Designing a minibinder against a Rothia tetratricopeptide repeat protein

The target is a tetratricopeptide repeat protein from Rothia, possibly just one domain of it.

Target sequence: MAEPNKPLEQMSAQERYNLGMSYFEEDRFDKAIKTWSTIRREEVDSKTYAWAQYNLGLAYDESGEIEQAITAWSRVHHNDDPKAYAWAQLNIGAAYYAQEDWEQAIAAWSNITRDDDPEAYARAQYNLGNTYKDQGNPKQAIKTWSNITRDDDPEAYARAQ

Starting binder: MTASERRRRRMRRRGERRVERLLELLDELEAAEDPEEREELREEIRKLWKRLEAMAYFYGGAEEAAAKFERLNR

This is the structural model for those sequences.
């Protein structure tokens, strides 16, 4: 477990990123949030910033702060890092789905392509299919599930069968 | 451990915590007799269940939880 011996203002952005991860792994979500919130876009490359915002969203989500989680995940842009974007959109969709905001959930999950991340894509297609089924559109659900390949994600593929 | 493996581990932990909470809520529903309290618990269980569905992972206890909820929701 990491226990910092100096204040955050004396740490590099990468050190703060790593400290936030240590707090998160210890389920200290309020400290992870405080730490990761200090990381500014101009301090790091776009990939590091994208994953910092993604993780910040996870910490907010674990704390029950769902609107702040969505806000953090929405800061992840596709050209920052397509993989981080895919996973952020997956979680945004899940948050809207739990709120029964079907349109926003579908929109978020539809933003994800296989090229972004095959695993995130497969999960998004699975969730889209479930949503179409719940809306009483089983033909669209079947079509959507058929997009998933075993190579994308074997577990999602199996469940979609 | 790769970045992908760490992400999957974190997702598993999140799912496990939600299943534990779900099982706690099911125990509360089983013990509750007040119809208003029971409906509030059912609604909370449904919301939590939707979060688990959207995570697209199997977690220990999920099948038992589903069977119990079906019995209690009669």
């Amino acid at each position: 477990m990491a226990e910092p011996n100096k204040p955050l203002e004396q740490m590099s952005a990468q050190e703060r990123y790593n400290l936030g991860m240590s707090y998160f792994e210890e389920d200290r979500f309020d400290k992870a949030i405080k730490t990761w919130s200090t990381i500014r876009r101009e301090e790091v490359d776009s990939k590091t910033y994208a994953w910092a915002q993604y993780n910040l969203g996870l910490a907010y989500d674990e704390s029950g702060e769902i609107e702040q989680a969505i806000t953090a995940w929405s800061r992840v842009h596709h050209n920052d890092d397509p993989k981080a974007y895919a996973w952020a959109q997956l979680n945004i969709g899940a948050a809207y789905y739990a709120q029964e905001d079907w349109e926003q959930a579908i929109a978020a999950w539809s933003n994800i392509t296989r090229d972004d991340d095959p695993e995130a894509y497969a999960r998004a297609q699975y969730n889209l299919g479930n949503t179409y089924k719940d809306q009483g559109n089983p033909k669209q659900a079947i079509k959507t599930w058929s997009n998933i390949t075993r190579d994308d994600d074997p577990e999602a593929y199996a469940r979609a069968q | 451990m790769t970045a992908s493996e760490r992400r999957r581990r974190r997702m598993r932990r999140r799912g496990e915590r939600r299943v534990e909470r779900l099982l706690e809520l099911l125990d509360e529903l089983e013990a509750a007799e007040d119809p208003e309290e029971r409906e509030e618990l059912r609604e909370e269980i449904r919301k939590l269940w939707k979060r688990l569905e959207a995570m697209a992972y199997f977690y220990g206890g999920a099948e038992e939880a589903a069977a119990k909820f079906e019995r209690l929701n009669r």

All structures and binding outcomes here are computed predictions, not measurements.

The first mutant combines Met11Gln, in the binder's first helix, with Ala56Met, in the loop after its second. Met11 rests on the target's Trp87, and Ala56 lies against the target's Arg123, hydrogen bonding to it through the backbone. Probably, the pair leaves the binder holding the target about as tightly, so the starting design remains the incumbent. Gln11 hydrogen bonds to the target's Tyr54, while Met56 finds no lasting partner. The binder shifts, and the contacts it gains and loses elsewhere seem to cancel.

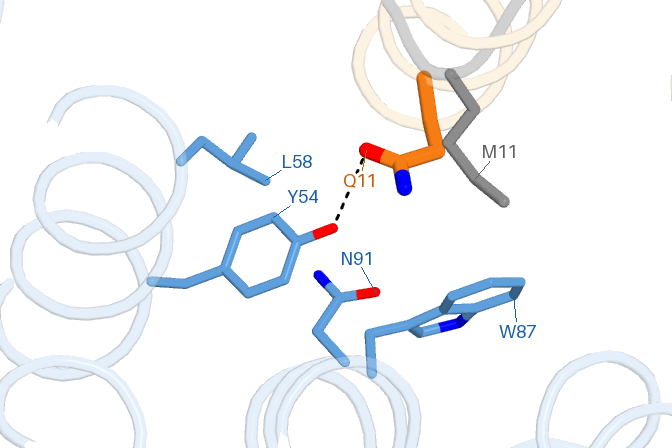
Met11Gln near the target's Tyr54 and Trp87, with the old side chain gray, the new one orange and target residues blue. Only one of the repeated predictions is pictured each time, with dashes for its possible hydrogen bonds; the text counts only contacts that most of the models share.

Lys50Glu and Glu53Asp both fall in the second helix. Lys50 lies across the target's Tyr97, Glu100 and Trp102, and Glu53 hydrogen bonds to Tyr97. In this mutant, predicted recognition of the target is far poorer, and the incumbent stays. No reliable placement of the binder emerges. I suspect that a carboxylate at 50 is repelled by Glu100, though the shorter aspartate might also fail to reach Tyr97.

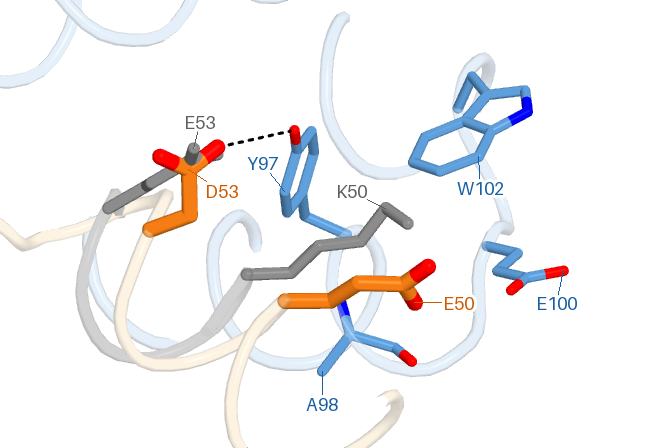
Lys50Glu and Glu53Asp with the target's Tyr97, Ala98, Glu100 and Trp102.

Next come Ser4Arg in the first helix and Lys47Arg in the second. Ser4 only grazes the target's Lys83, and Lys47 its Ala98. The model indicates improved binding, and this mutant becomes the incumbent. Arg4 forms a salt bridge with the target's Glu119, while Arg47 stays as peripheral as the lysine. The long cation reaching an acid is the likelier explanation, although the replacements are not tested apart.

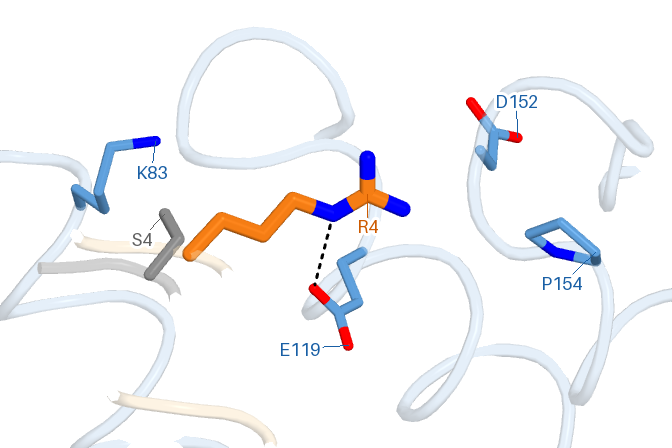
Ser4Arg with the target's Lys83, Glu119, Asp152 and Pro154.

Arg8Gln and Arg13Tyr alter the first helix. Arg8 pairs with the target's Glu119, Asp153 and Glu155, and Arg13 with its Glu25 and Asp27. The way I read the prediction, this is a large loss for binding, and neither replacement is kept. The binder has no convincing docked position. Neutral side chains cannot make those salt bridges, so two separate acidic patches presumably lose a partner at once.

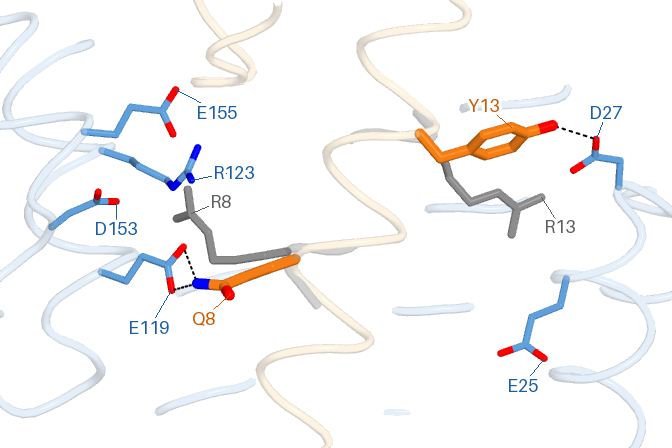
Arg8Gln and Arg13Tyr with the target's Glu25, Asp27, Glu119, Asp153 and Glu155.

Arg17Asn, in the first helix, comes with Tyr59Ile in the loop. Arg17 bridges the target's Asp27 and Glu62, whereas Tyr59 has no regular partner on the target. The pair is predicted to weaken binding severely and is dropped. Again the model cannot place the binder with confidence. Asparagine has neither the charge nor the reach to span those acids, which seems the simplest reason, but Tyr59 could matter to the binder's own structure.

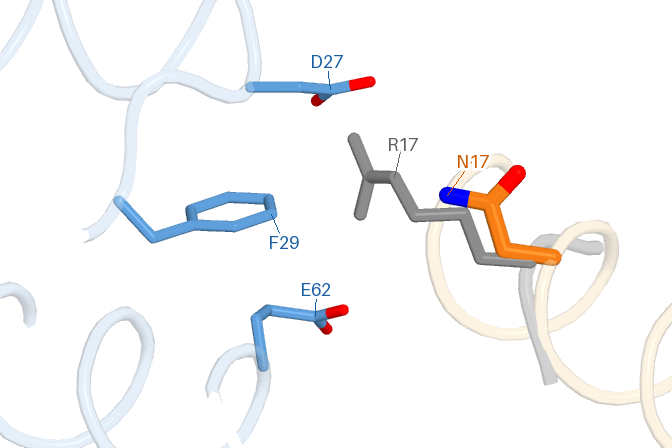
Arg17Asn with the target's Asp27, Phe29 and Glu62.

Another mutant joins Arg10Glu in the first helix to Ala56Gln in the loop. Arg10 leans on the target's Phe24, and in the incumbent Ala56 just brushes the target's Arg123 and Arg159. These replacements probably leave the binder holding the target more tightly, and both enter the incumbent. Gln56 lies along the target's Arg123 and Tyr126 and hydrogen bonds to Asn127, Arg159 and the backbone of Arg123. Glu10 keeps the Phe24 contact but sits near the like charge of the target's Glu25. I would guess the gain comes from glutamine, whose amide can donate and accept hydrogen bonds where the earlier methionine found no hold.

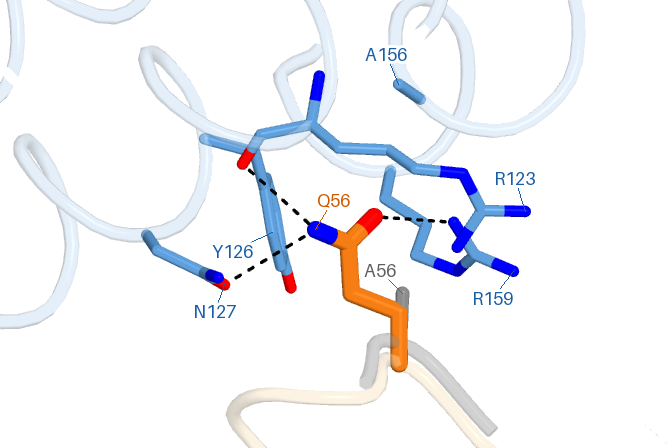
Ala56Gln with the target's Arg123, Tyr126, Asn127 and Arg159.

Arg7Met and Met11Asp sit a turn apart in the first helix. Both original residues touch the target's Trp87, with Arg7 also close to the positive Lys83 and Met11 against Arg123. In this mutant, modelled recognition of the target is poorer, and the incumbent stands. Met7 contacts the target's Trp51 and Trp87, and Asp11 gains a salt bridge to Arg123 but leaves Trp87. That ion pair may not repay burying a short, charged side chain beside an aromatic surface.

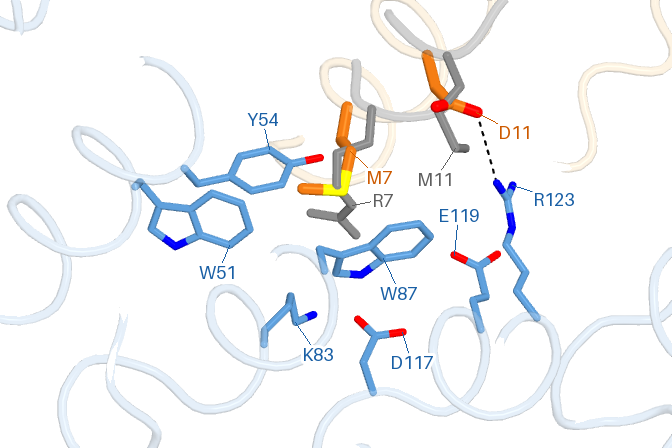
Arg7Met and Met11Asp with the target's Trp51, Lys83, Trp87 and Arg123.

Arg14Leu, in the first helix, is paired with the reversion Arg47Lys. Arg14 lies over the target's Leu58 and forms salt bridges with Asp61 and Glu62, while Arg47 hardly meets the target's Ala98. The computed result is impaired binding, so both arginines stay. Leu14 nestles against the target's Phe24, Leu58 and Glu62, and Lys47 remains marginal. The added nonpolar contact apparently cannot substitute for charge pairing.

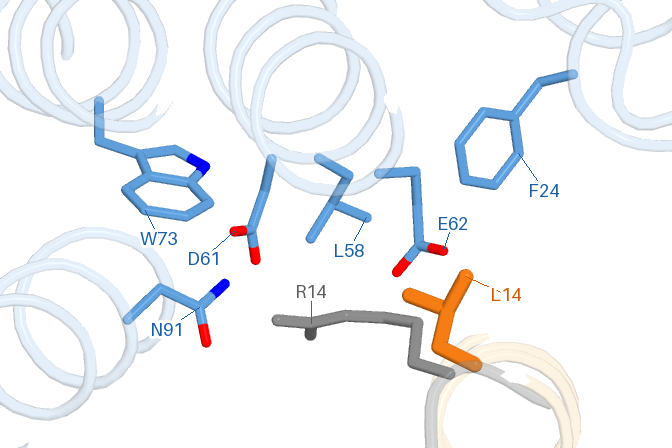
Arg14Leu with the target's Phe24, Leu58, Asp61 and Glu62.

Arg8Ser and Gln56Val change the first helix and the loop. Arg8 pairs with the target's Glu119, and Gln56 hydrogen bonds to its Arg123, Asn127 and Arg159. As I see it, the prediction is a heavy loss for binding, and the mutant is set aside. Ser8 loses touch with the target. Val56 fits against the target's Arg123, Tyr126 and Ala156 but bonds only through the backbone, to Arg159. Either the missing cation or the missing amide could be responsible.

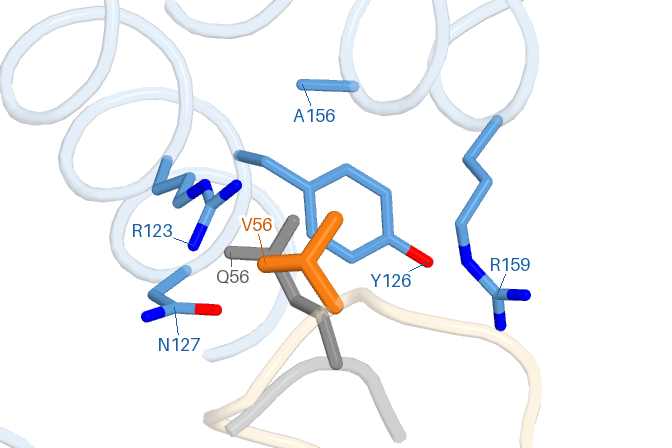
Gln56Val with the target's Arg123, Tyr126, Asn127, Ala156 and Arg159.

Arg21Lys changes a first-helix residue with no persistent target contact, and Lys50Leu changes the one lying across the target's Tyr97, Glu100 and Trp102. Together they are predicted to improve binding, giving a new incumbent. Lys21 stays out of the interface. Leu50 settles against the target's Tyr97, Ala98 and Glu100, and the binder's Arg46 now makes a salt bridge with Glu100. Plausibly, leucine covers the nonpolar surface while a neighbour supplies the charge.

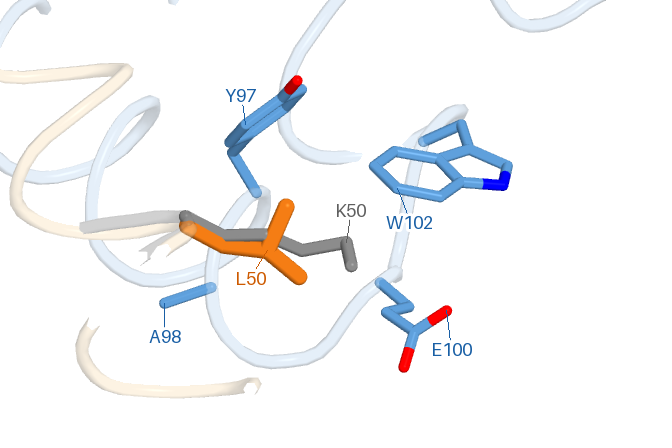
Lys50Leu with the target's Tyr97, Ala98, Glu100 and Trp102.

Met11Ile is tried with Leu52Ala in the second helix. Met11 spans the target's Trp87 and Arg123, while Leu52 makes no sustained contact with the target. The pair probably leaves the binder holding less tightly and is not carried forward. Ile11 keeps Trp87 but loses Arg123, as does the binder's Met55, and Ala52 stays clear of the target. The branched isoleucine may lack the reach, or trimming Leu52 may loosen the binder's own core.

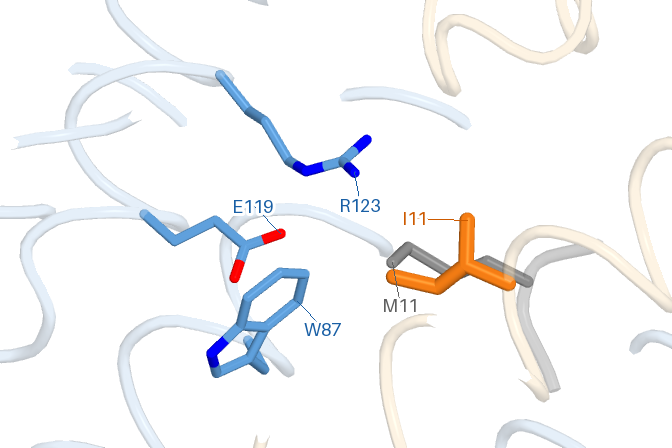
Met11Ile with the target's Trp87, Glu119 and Arg123.

Met11Ile appears again, now with Arg47Phe, so the residue spanning the target's Trp87 and Arg123 changes along with the one skimming Ala98. Predicted recognition in this mutant is much poorer, and the incumbent is unchanged. Ile11 once more misses Arg123. Phe47 presses on Ala98, but the binder's Arg51 comes away from the target's Ala94 and Ala95. The deeper fall than with Leu52Ala suggests that the ring adds a cost, perhaps by propping the second helix off the surface.

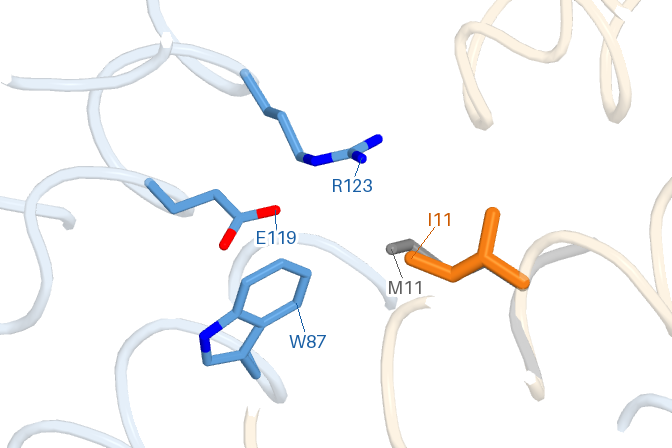
Met11Ile beside the target's Trp87, Glu119 and Arg123.

Arg7Lys and Arg47Tyr replace the arginine resting on the target's Trp87, near Lys83, and the one at the edge of Ala98. The model returns impaired binding, and neither is adopted. Lys7 touches the target's Trp51 and Trp87 and hydrogen bonds to its Tyr54. Tyr47 sits on Ala98, and the binder's Arg51 again loses the target's Ala94 and Ala95. That repetition makes me suspect the aromatic ring, without clearing the lysine.

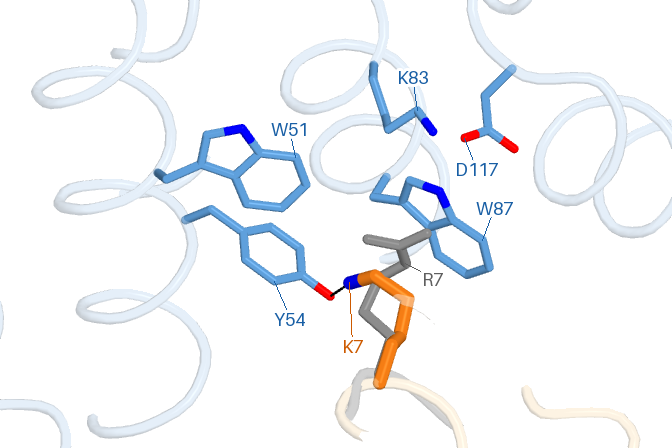
Arg7Lys with the target's Trp51, Tyr54, Lys83 and Trp87.

Arg7Lys is then combined with Arg17Tyr. Arg7 lies on the target's Trp87, and Arg17 touches its Phe29 while bridging Asp27 and Glu62. I take the prediction as a large loss for binding, so the incumbent remains. No trustworthy complex is obtained. Since Arg7Lys did less harm in its other pairing, and the mutant with Asn17 also lost its footing, the charge at 17 is the likelier issue.

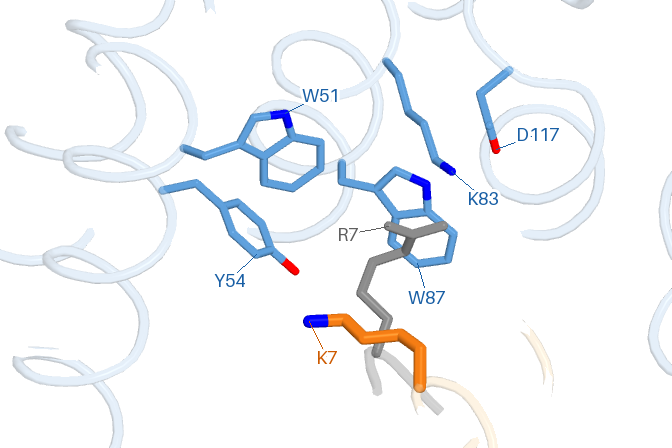
Arg7Lys beside the target's Trp51, Tyr54, Lys83 and Trp87.

Glu36Ala and Asn73Thr lie in the second and third helices, where neither original residue engages the target. They have essentially no effect on predicted binding, and the incumbent is retained. The new side chains are equally uninvolved, which presumably explains the indifference.

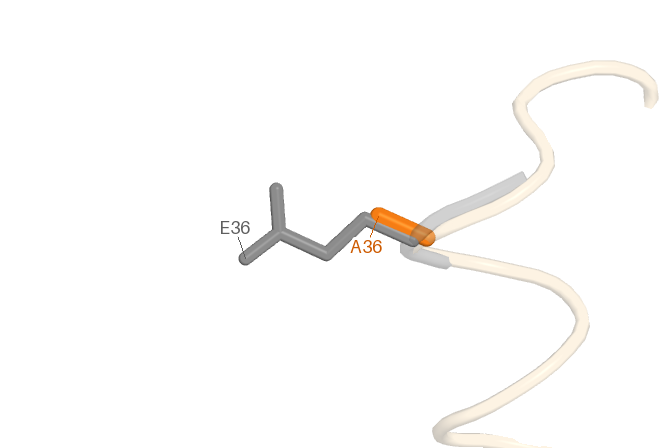
Glu36Ala, with no target residue close enough to be drawn.

Arg9Ala and Arg14Asp return to the first helix. Arg9 has only glancing contact with the target's Glu25, while Arg14 covers Leu58 and pairs with Asp61 and Glu62. The binder probably holds less tightly, and the replacements are discarded. Ala9 is out of contact, and Asp14 faces two acids with its own negative charge. The binder's Arg13 and Arg18 also lose salt bridges, to the target's Asp27 and Glu62 respectively, so repulsion may unsettle this whole stretch.

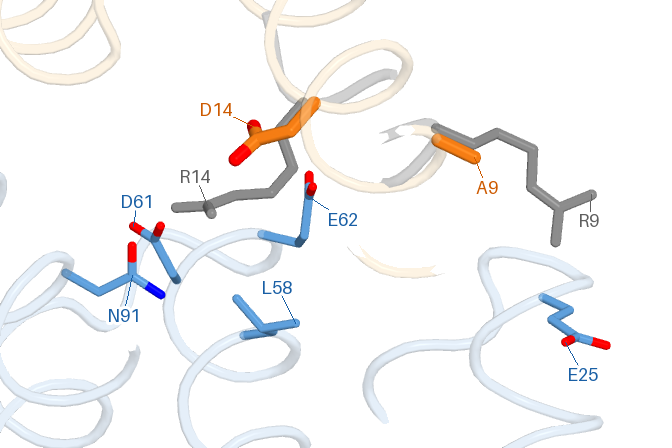
Arg14Asp and Arg9Ala with the target's Glu25, Leu58, Asp61 and Glu62.

Met11Glu and Leu50Arg put charges where Met11 meets the target's Trp87 and Arg123, and where Leu50 meets its Tyr97, Ala98 and Glu100. In this mutant, computed recognition is roughly intact, and the incumbent keeps its place. Glu11 forms a salt bridge with Arg123. Arg50 preserves the leucine's contacts and takes over the Glu100 salt bridge from the binder's Arg46. These look like even trades, though opposing effects could be cancelling.

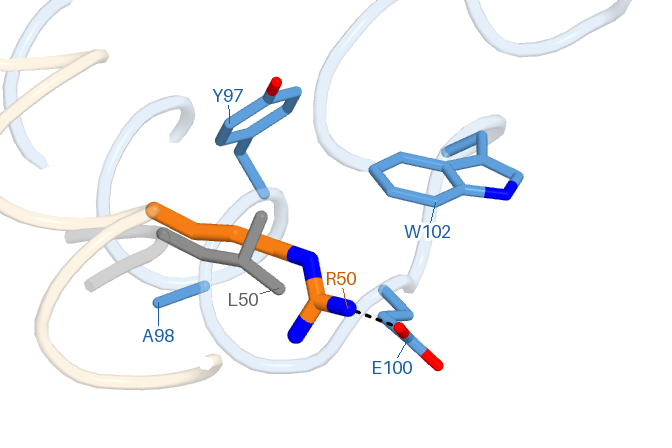
Leu50Arg with the target's Tyr97, Ala98, Glu100 and Trp102.

Arg13Tyr is paired with Ala54Tyr in the second helix. Arg13 pairs with the target's Asp27, and Ala54 tucks against its Ala94, Tyr97 and Trp109, with a backbone hydrogen bond to Asn127. The model reports greatly impaired binding, and the mutant is not kept. The binder finds no dependable position. A tyrosine probably cannot fit the alanine's niche, but Arg13Tyr also featured in an earlier collapse and could suffice alone.

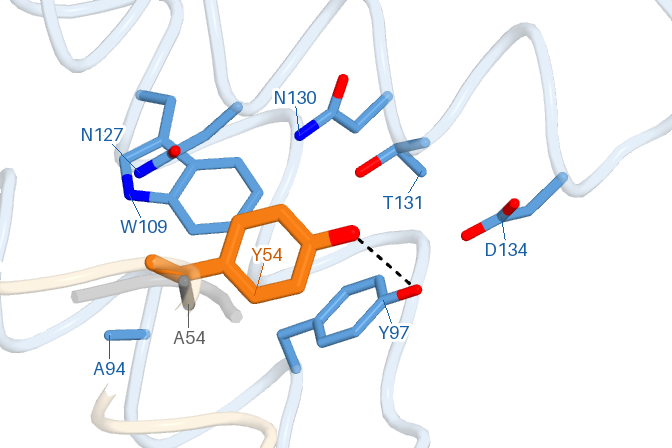
Ala54Tyr with the target's Ala94, Tyr97, Trp109 and Asn127.

The best design overall carries Ser4Arg, Arg10Glu, Arg21Lys, Lys47Arg, Lys50Leu and Ala56Gln. Its predicted binding is far better than that of the starting design, and its interface is modelled with confidence.

Final binder: MTARERRRREMRRRGERRVEKLLELLDELEAAEDPEEREELREEIRRLWLRLEAMQYFYGGAEEAAAKFERLNR

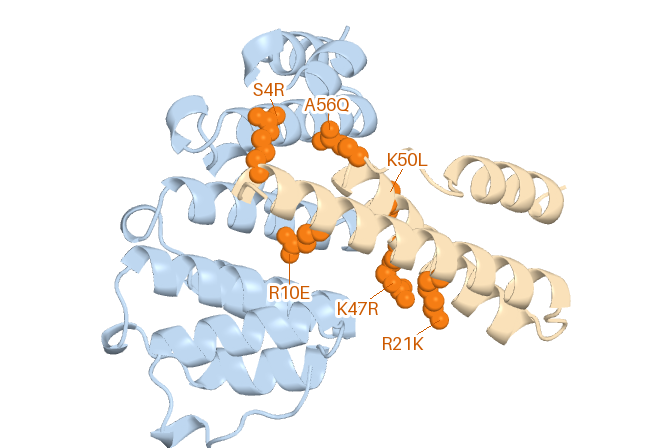
The whole final complex, with the target pale blue, the binder pale orange and the side chains that differ from the start as orange spheres.

What the predictions favor, above all, is a first helix that presents arginines to the target's acids: binder positions 4 and 8 toward Glu119, 13 and 17 toward Asp27, and 14, 17 and 18 toward the Asp61 and Glu62 patch. Arg7 and Met11 cover the target's Trp87, and the long, unbranched glutamine and glutamate appear tolerable at 11. In the second helix, they favor leucine or arginine at 50 against the target's Tyr97 and Ala98, a cation within reach of Glu100, Arg51 toward Asp61, Glu53 toward Tyr97, and a small residue at 54. In the loop, they favor glutamine at 56, hydrogen bonding among the target's Arg123, Asn127 and Arg159.

Because the replacements all come in pairs, these individual preferences are inferences. With that caveat, the predictions argue against removing the binder's charge at 8, 13, 14 or 17, placing acids at 14 or 50, putting aspartate or isoleucine at 11 or valine at 56, and introducing aromatic rings at 47 or 54.